Designing an antibody Fv against a Polyporales acylphosphatase

The target is an acylphosphatase from Polyporales: MTIRTVDFRVKGKVQGVFFRAFARDLAHQHGIVGWVKNDPSGDVVGTAQGSPDALEKFKEGLQKGPEHARVTGVEFTNEASLDRPQFQDFEKVRNPRPS

The starting Fv, with heavy (H:) and light (L:) chains each numbered sequentially: VH: QVQLQQSGAELVKPGASVKISCKASGVTFTISSINWVKQRPGKGLEWIGQIWPGSGITNYNGKFKGKATLTADKSSSTAYMQLSSLSSEDSAVYFCARDDYHYGKKPSYYWGQGTSVTVSS VL: DIQMTQTTSSLSASLGDRVTISCRASQDVDFELNWYQQKPDGTVKLLIYYAAFLFSGVPSRFSGSGSGTDYSLTISNLEQEDIATYFCQQYWSSPYTFGGGTKLEIK

Backbone model:
Amino acid sequence: MTIRTVDFRVKGKVQGVFFRAFARDLAHQHGIVGWVKNDPSGDVVGTAQGSPDALEKFKEGLQKGPEHARVTGVEFTNEASLDRPQFQDFEKVRNPRPS
Amino acid sequence: QVQLQQSGAELVKPGASVKISCKASGVTFTISSINWVKQRPGKGLEWIGQIWPGSGITNYNGKFKGKATLTADKSSSTAYMQLSSLSSEDSAVYFCARDDYHYGKKPSYYWGQGTSVTVSS
Amino acid sequence: DIQMTQTTSSLSASLGDRVTISCRASQDVDFELNWYQQKPDGTVKLLIYYAAFLFSGVPSRFSGSGSGTDYSLTISNLEQEDIATYFCQQYWSSPYTFGGGTKLEIK
Repeated sequence: MTIRTVDFRVKGKVQGVFFRAFARDLAHQHGIVGWVKNDPSGDVVGTAQGSPDALEKFKEGLQKGPEHARVTGVEFTNEASLDRPQFQDFEKVRNPRPS
Repeated sequence: QVQLQQSGAELVKPGASVKISCKASGVTFTISSINWVKQRPGKGLEWIGQIWPGSGITNYNGKFKGKATLTADKSSSTAYMQLSSLSSEDSAVYFCARDDYHYGKKPSYYWGQGTSVTVSS
Repeated sequence: DIQMTQTTSSLSASLGDRVTISCRASQDVDFELNWYQQKPDGTVKLLIYYAAFLFSGVPSRFSGSGSGTDYSLTISNLEQEDIATYFCQQYWSSPYTFGGGTKLEIK
């Protein structure tokens, strides 16, 4: 079974709209593992791994986003094949604490 | 209209197993998660776990691993929870709840009517 | 696991009152918190999602607020139909735990 990995960066009005929870649910719907976080740039970033077909569904969902998001673009980088997944689940990374 | 119809009440003996069904109508079954929740009399709600029928992924509360088994049948739009090795602690009302994943739309979240399970000798 | 605490287990109020029900998480849940209403007949409905968004068909007298670990549900202009038990639930991390519930009674 072929496992693909890709890094993603979601641009637009995408923070403060529960995008990370949306991405985790989307990942679980399609059997994707990896992680997602809010980037200091204002983007949502992460890594997704799964079958080629599952990744295509995941990418499609990221381009649409959840109810309150306005996605203006999604960058996909570092796409490659893996012998095995590098994650056990799809996890949200917490925002850094304000200091 | 979104409806979740659960199977009827069960009276079972200790040590037996029971399988509760949760049939979804009015929506696409494979784009949702089905969550299961336990409520004992005078106690709060406990999240048992969830299943994503589209992928078959399950996620369990560790407290219920080995007790509950979640499955789904896409052809009938029905989710199932099997409870094994029943004891009096398993006497409760069990709910299914459906979380619809919708691109660009408000979340959709609905509960079934509950299924009473009574374990008695 | 994240523990959810509703310190008030029951609450009595009069019709027309404004009541506030509190929910505290043992860890920051970053607004990923739902509020549910369970009527005396056992039926359960979502009221508020993501801490503050009103679910479709829910009267505007219901509102949610809070952040971090501290959240609340407010019911304004209390009506007879609001007799119910109210639960919070966090959706930040599995297991997606519930608060113990707050039973609302009307005098």

Every structure and outcome here comes from a model's prediction, not from an experiment.

Problem: In which direction does H:Y103W push predicted binding?

Solution: Sharply downward. H:Y103, in CDR-H3, rests against target F22, L26, G61 and K64, and tryptophan reaches the same residues. Across the interface, L:W92 loses its backbone hydrogen bond to target R24, while L:E32 and L:Y91 gain contacts with target K92. The larger ring may nudge the whole Fv out of place, though the contacts alone do not explain so large a fall.

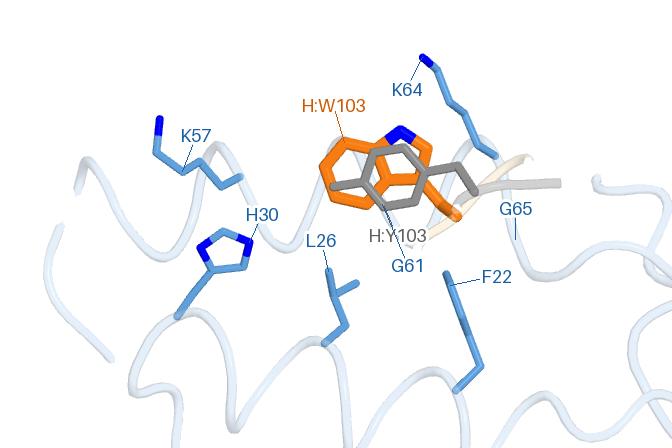
H:Y103W beside target F22, L26, G61 and K64, with the old side chain gray, the new one orange and target residues blue. In every panel, a dashed line is a polar contact in that particular model; the description keeps to bonds found in a majority of the models.

Problem: Rank L:D30L against the best design so far, still the starting Fv. Which is predicted to bind more strongly?

Solution: The starting Fv, by a wide margin. L:D30 in CDR-L1 forms a salt bridge with target R20, whereas the leucine variant cannot be placed on the target with confidence. Leucine is similar in size but uncharged, so the charge pairing is probably what matters.

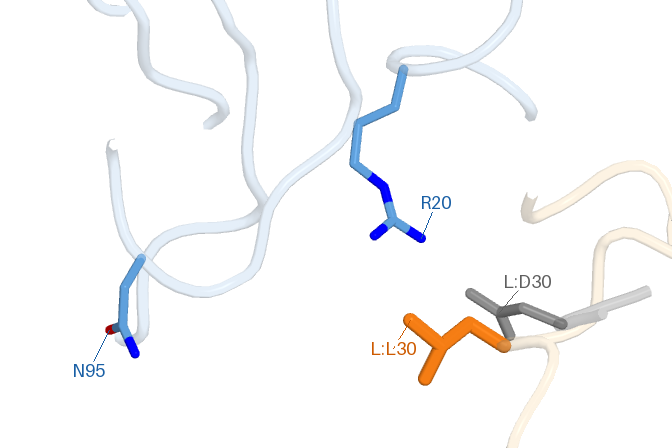
L:D30L with target R20 and N95.

Problem: Would you expect L:S93R+L:Y96K to improve on the best design so far?

Solution: No, it is a predicted step backward. In CDR-L3, L:S93 has no consistent partner, and the arginine replacing it brings positive charge close to target R94. L:Y96 hydrogen bonds to target R24, while lysine finds no lasting contact. Repulsion and the lost bond are both plausible causes, and this variant cannot separate them.

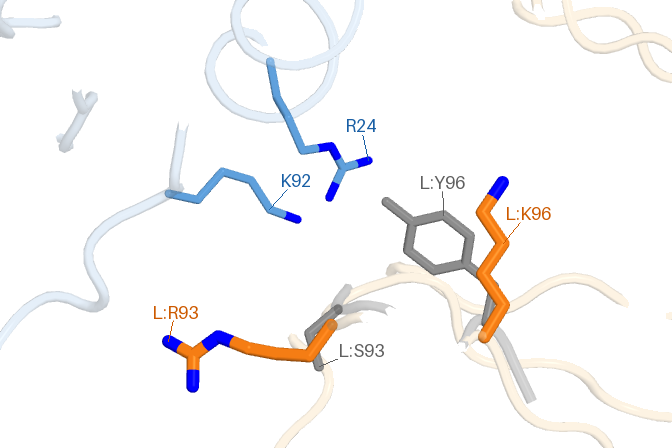
L:S93R+L:Y96K with target R24 and K92.

Problem: How is modelled binding affected by H:G104L?

Solution: Very negatively. The backbone of H:G104 in CDR-H3 hydrogen bonds to the backbone of target G65, and with leucine there the model settles on no reliable arrangement. Glycine lets backbones approach closely and adopts angles that other residues find costly, so a side chain probably crowds or reshapes this meeting point.

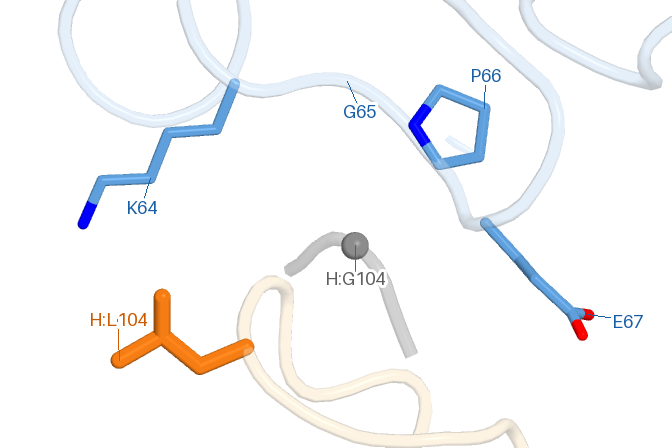
H:G104L, with the variant laid onto the earlier design's pose, near target K64, G65, P66 and E67.

Problem: Does L:Y49F make the binder less effective in the prediction?

Solution: Yes, far less effective. L:Y49 is a framework residue, yet it hydrogen bonds to target E67. Phenylalanine keeps the ring and drops only the hydroxyl, and the model becomes unsure how the Fv sits. That suggests the hydroxyl's bond to the glutamate helps anchor the complex.

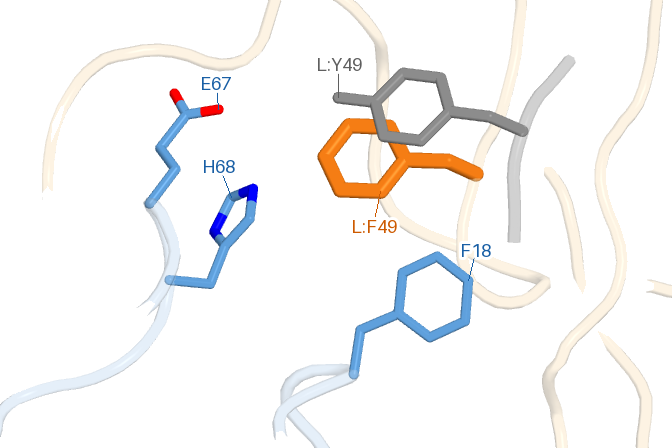
L:Y49F with target F18, E67 and H68.

Problem: Is L:E32Q+L:S93G worth making?

Solution: Probably not, as binding is predicted to fall. L:E32 in CDR-L1 lies against target F18 and forms a salt bridge with target K92. Glutamine keeps only a hydrogen bond to that lysine. Glycine at L:93 grazes target R24, where serine had no regular contact. The lost charge pair is a likely cause, but a more flexible CDR-L3 could also contribute.

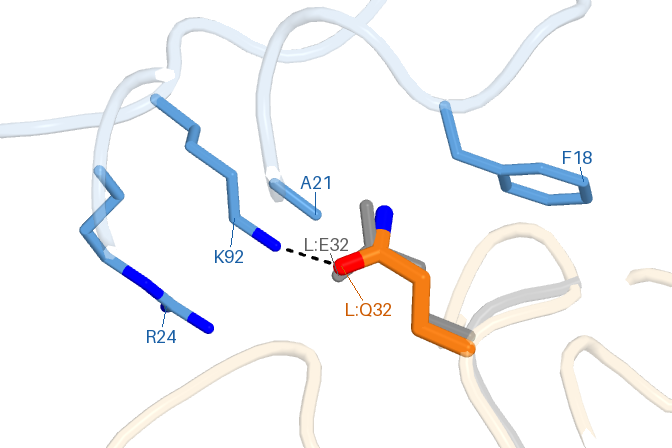
L:E32Q with target F18, A21, R24 and K92.

Problem: Which way does L:Y50L move predicted binding?

Solution: Nowhere; it stays about level. Both tyrosine and leucine at this CDR-L2 position sit against target F18, so a hydrophobic side chain seems to suffice without a ring. Meanwhile H:Y103 shifts from target F22, G61 and K64 toward Q29, with no apparent net cost. The starting Fv remains the best design so far.

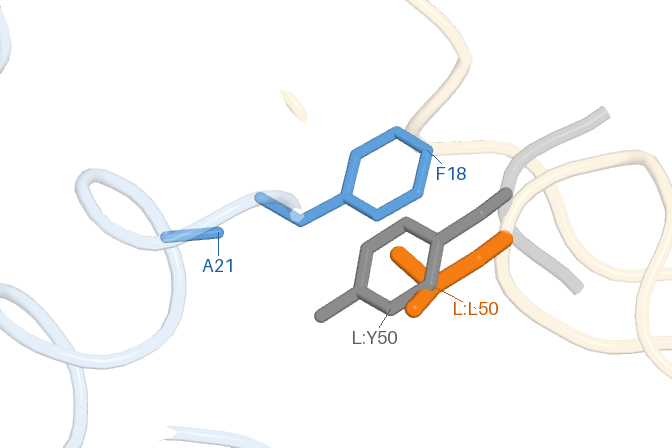
L:Y50L with target F18 and A21.

Problem: Between H:K106F and the best design so far, which should bind more strongly?

Solution: The best design so far, in the model. H:K106 in CDR-H3 lies along target E67, a natural neighbor for a positive side chain, and phenylalanine holds no steady contact. The light chain shifts too: L:F31 and L:F53 leave target F18, while L:E32, L:Y49 and L:Y50 gain contacts with target K92, H68 and G16, respectively. These apparently do not make up for the losses.

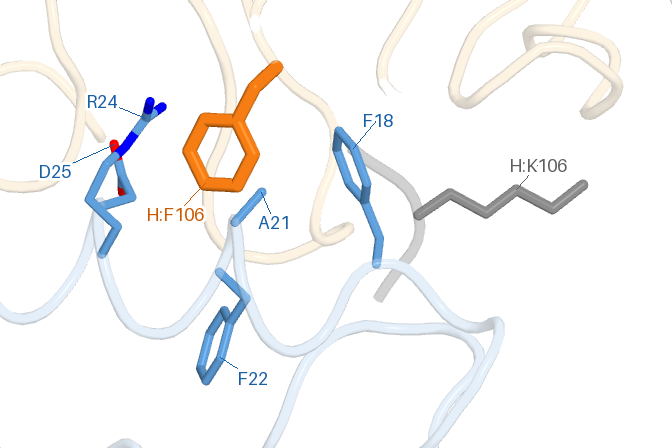
H:K106F, with the old binder laid onto the new pose, near target F18, A21, F22, R24 and D25.

Problem: Is H:I57V predicted to be an improvement on the best design so far?

Solution: Yes, an improvement. H:I57 in CDR-H2 presses against target H28 and G31, and valine, one carbon smaller, only brushes them. No new contact explains the gain, though isoleucine may be a little too bulky here. The swap is carried forward.

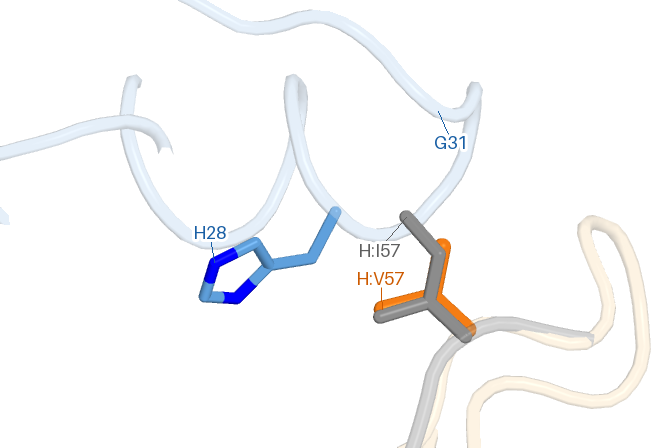
H:I57V with target H28 and G31.

Problem: What does H:H102G do to predicted binding?

Solution: It lowers it greatly. H:H102 in CDR-H3 only skims target F22, and glycine skims F22, G65 and P66. The larger changes lie elsewhere. H:S55 leaves target H30, L:F31 leaves target F18, and L:W92 loses its backbone bond to target R24. New contacts form between H:Y101 and target F18, H:P107 and target E67, and L:D30 and target R97. The histidine may hold the loop in shape, so that glycine lets the interface slip.

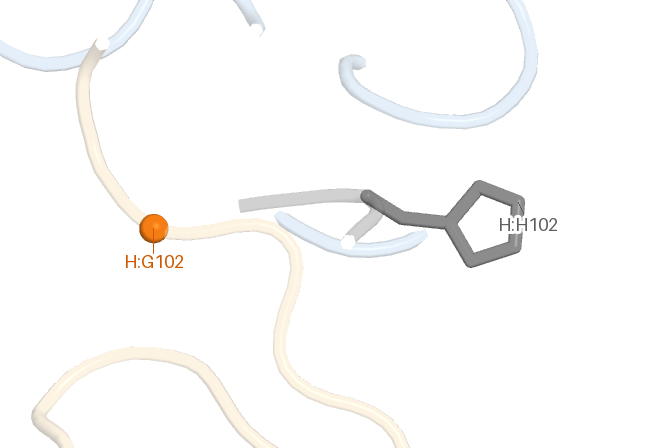
H:H102G, with the old binder laid onto the new pose and no target residue close enough to be drawn.

Problem: Does L:F31G render the binder less effective at binding the target?

Solution: No, it is predicted to be more effective. L:F31 in CDR-L1 leans on target F18, which glycine hardly reaches. Losing a contact does not itself explain a gain. Since L:E32 and L:Y50 also cover that target ring, removing the phenylalanine may relieve crowding or let the loop relax. The swap joins H:I57V in the best design so far.

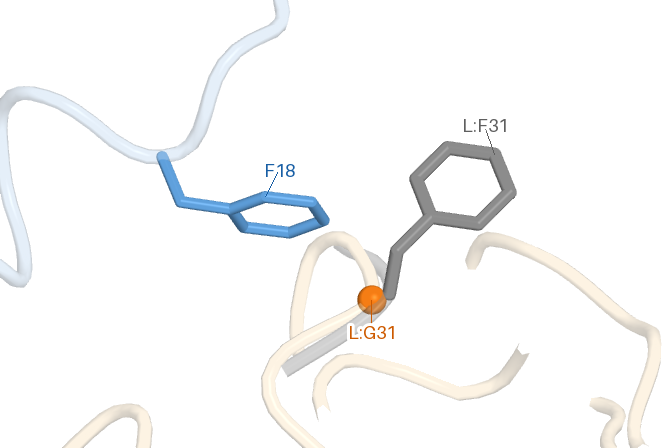
L:F31G with target F18.

Problem: Consider H:S32G+H:Y101I. Is it worth it?

Solution: Probably, yes; a gain in binding is predicted. H:S32 in CDR-H1 has no stable contact, while glycine makes a backbone hydrogen bond to target Q29. H:Y101 in CDR-H3 lay against target F22, L26 and Q29 in the starting Fv, but in the best design so far it merely grazes target D25. Isoleucine nestles against D25, L26 and Q29, suggesting that a compact hydrophobic side chain suits this helix face. Neither swap can be credited alone, and both are kept.

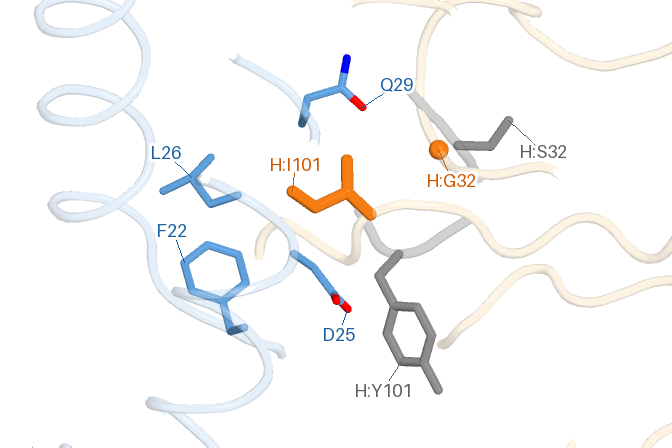
H:S32G+H:Y101I with target F22, D25, L26 and Q29.

Problem: In which direction does L:Y50W push computed binding?

Solution: Neither way, really. Tryptophan rests on target F18 just as tyrosine does. Together with the earlier leucine variant, this suggests that the position accepts hydrophobic side chains of quite different sizes. Tyrosine stays.

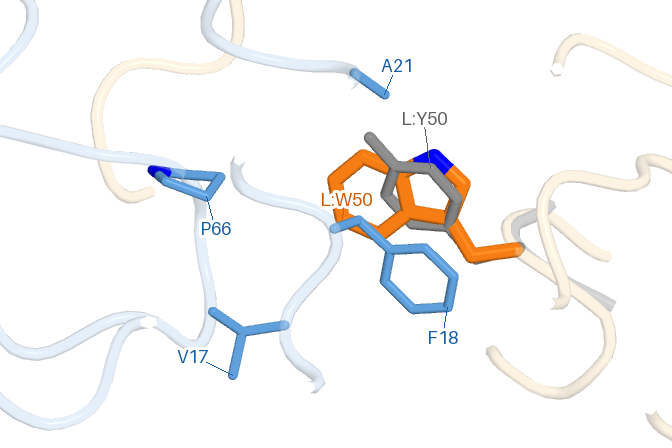
L:Y50W with target V17, F18, A21 and P66.

Problem: How does H:G32L+L:E32V compare with the best design so far?

Solution: Its predicted binding is weaker. Leucine at H:32 loses the backbone bond to target Q29, as does nearby H:T30. Valine at L:32 keeps the contact with target A21 but gives up F18 and the salt bridge to K92. L:D28 and L:W92 also lose their hold on target R94. Either swap could be responsible, although both variants that remove the L:E32 charge fare worse.

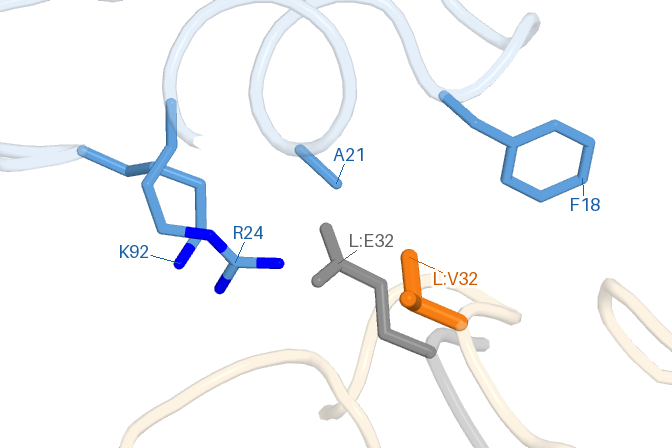
L:E32V with target F18, A21, R24 and K92.

Problem: Would H:N59H+L:F53N be an improvement, according to the model?

Solution: No, it is roughly equal. H:N59 in CDR-H2 barely reaches target H28 and D89, whereas histidine sits against H28 and hydrogen bonds to D89. In CDR-L2, asparagine only brushes target H68, on which L:F53 rested, and H:I101 also leaves target L26. Gains and losses may cancel, or none may matter much. Neither swap is kept.

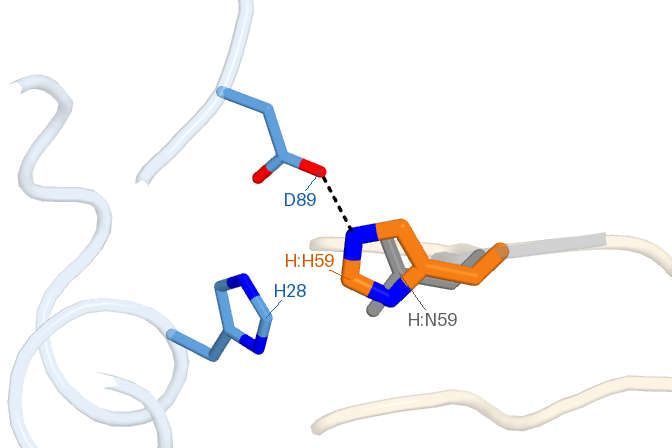
H:N59H with target H28 and D89.

Problem: How is predicted binding affected by H:N59A?

Solution: It isn't, really. Alanine gives up the asparagine's faint contacts with target H28 and D89 at no evident cost, which suggests they contribute little. Asparagine stays.

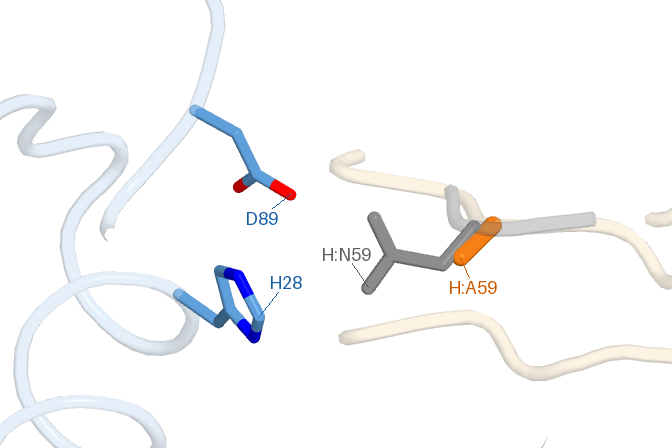
H:N59A with target H28 and D89.

The best design overall carries H:S32G+H:I57V+H:Y101I+L:F31G. It is predicted to bind far better than the starting Fv, and its interface is modelled with confidence.

Its sequence is: VH: QVQLQQSGAELVKPGASVKISCKASGVTFTIGSINWVKQRPGKGLEWIGQIWPGSGVTNYNGKFKGKATLTADKSSSTAYMQLSSLSSEDSAVYFCARDDIHYGKKPSYYWGQGTSVTVSS VL: DIQMTQTTSSLSASLGDRVTISCRASQDVDGELNWYQQKPDGTVKLLIYYAAFLFSGVPSRFSGSGSGTDYSLTISNLEQEDIATYFCQQYWSSPYTFGGGTKLEIK

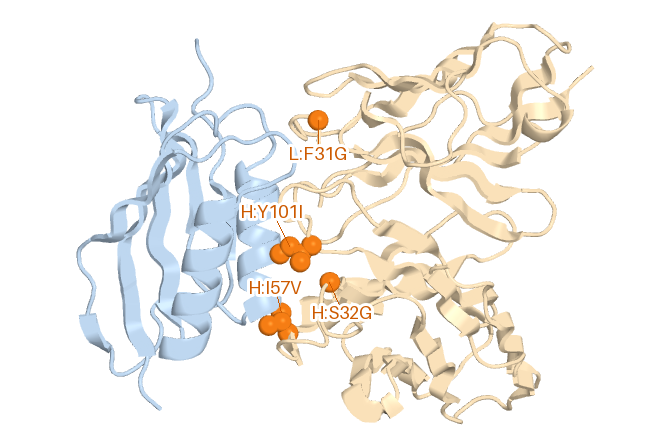
The whole final complex, with the target pale blue, the binder pale orange and the side chains that differ from the start as orange spheres.

So what does this target want? The predictions favor acidic side chains facing its basic patch: aspartate at L:30 for target R20 and, less certainly, glutamate at L:32 for target K92. Target E67 is best met by the hydroxyl of L:Y49, with lysine at H:106 alongside. In CDR-H3, they favor histidine at H:102, tyrosine at H:103 against target F22 and L26, and glycine at H:104 for the backbone bond to target G65. H:W52 against the target helix and L:W92 against target R20, K92 and R94 also carry the modelled interface, though neither is varied here.

Elsewhere the predictions favor less bulk: valine at H:57, glycine at L:31, and glycine at H:32 together with isoleucine at H:101 near target Q29. Leucine, tyrosine and tryptophan all serve at L:50 against target F18, and H:59 appears tolerant.

They argue against enlarging H:103 or H:104, putting glycine at H:102 or phenylalanine at H:106, stripping the charge from L:D30 or the hydroxyl from L:Y49, and making L:93 and L:96 both positive so close to the target's arginines.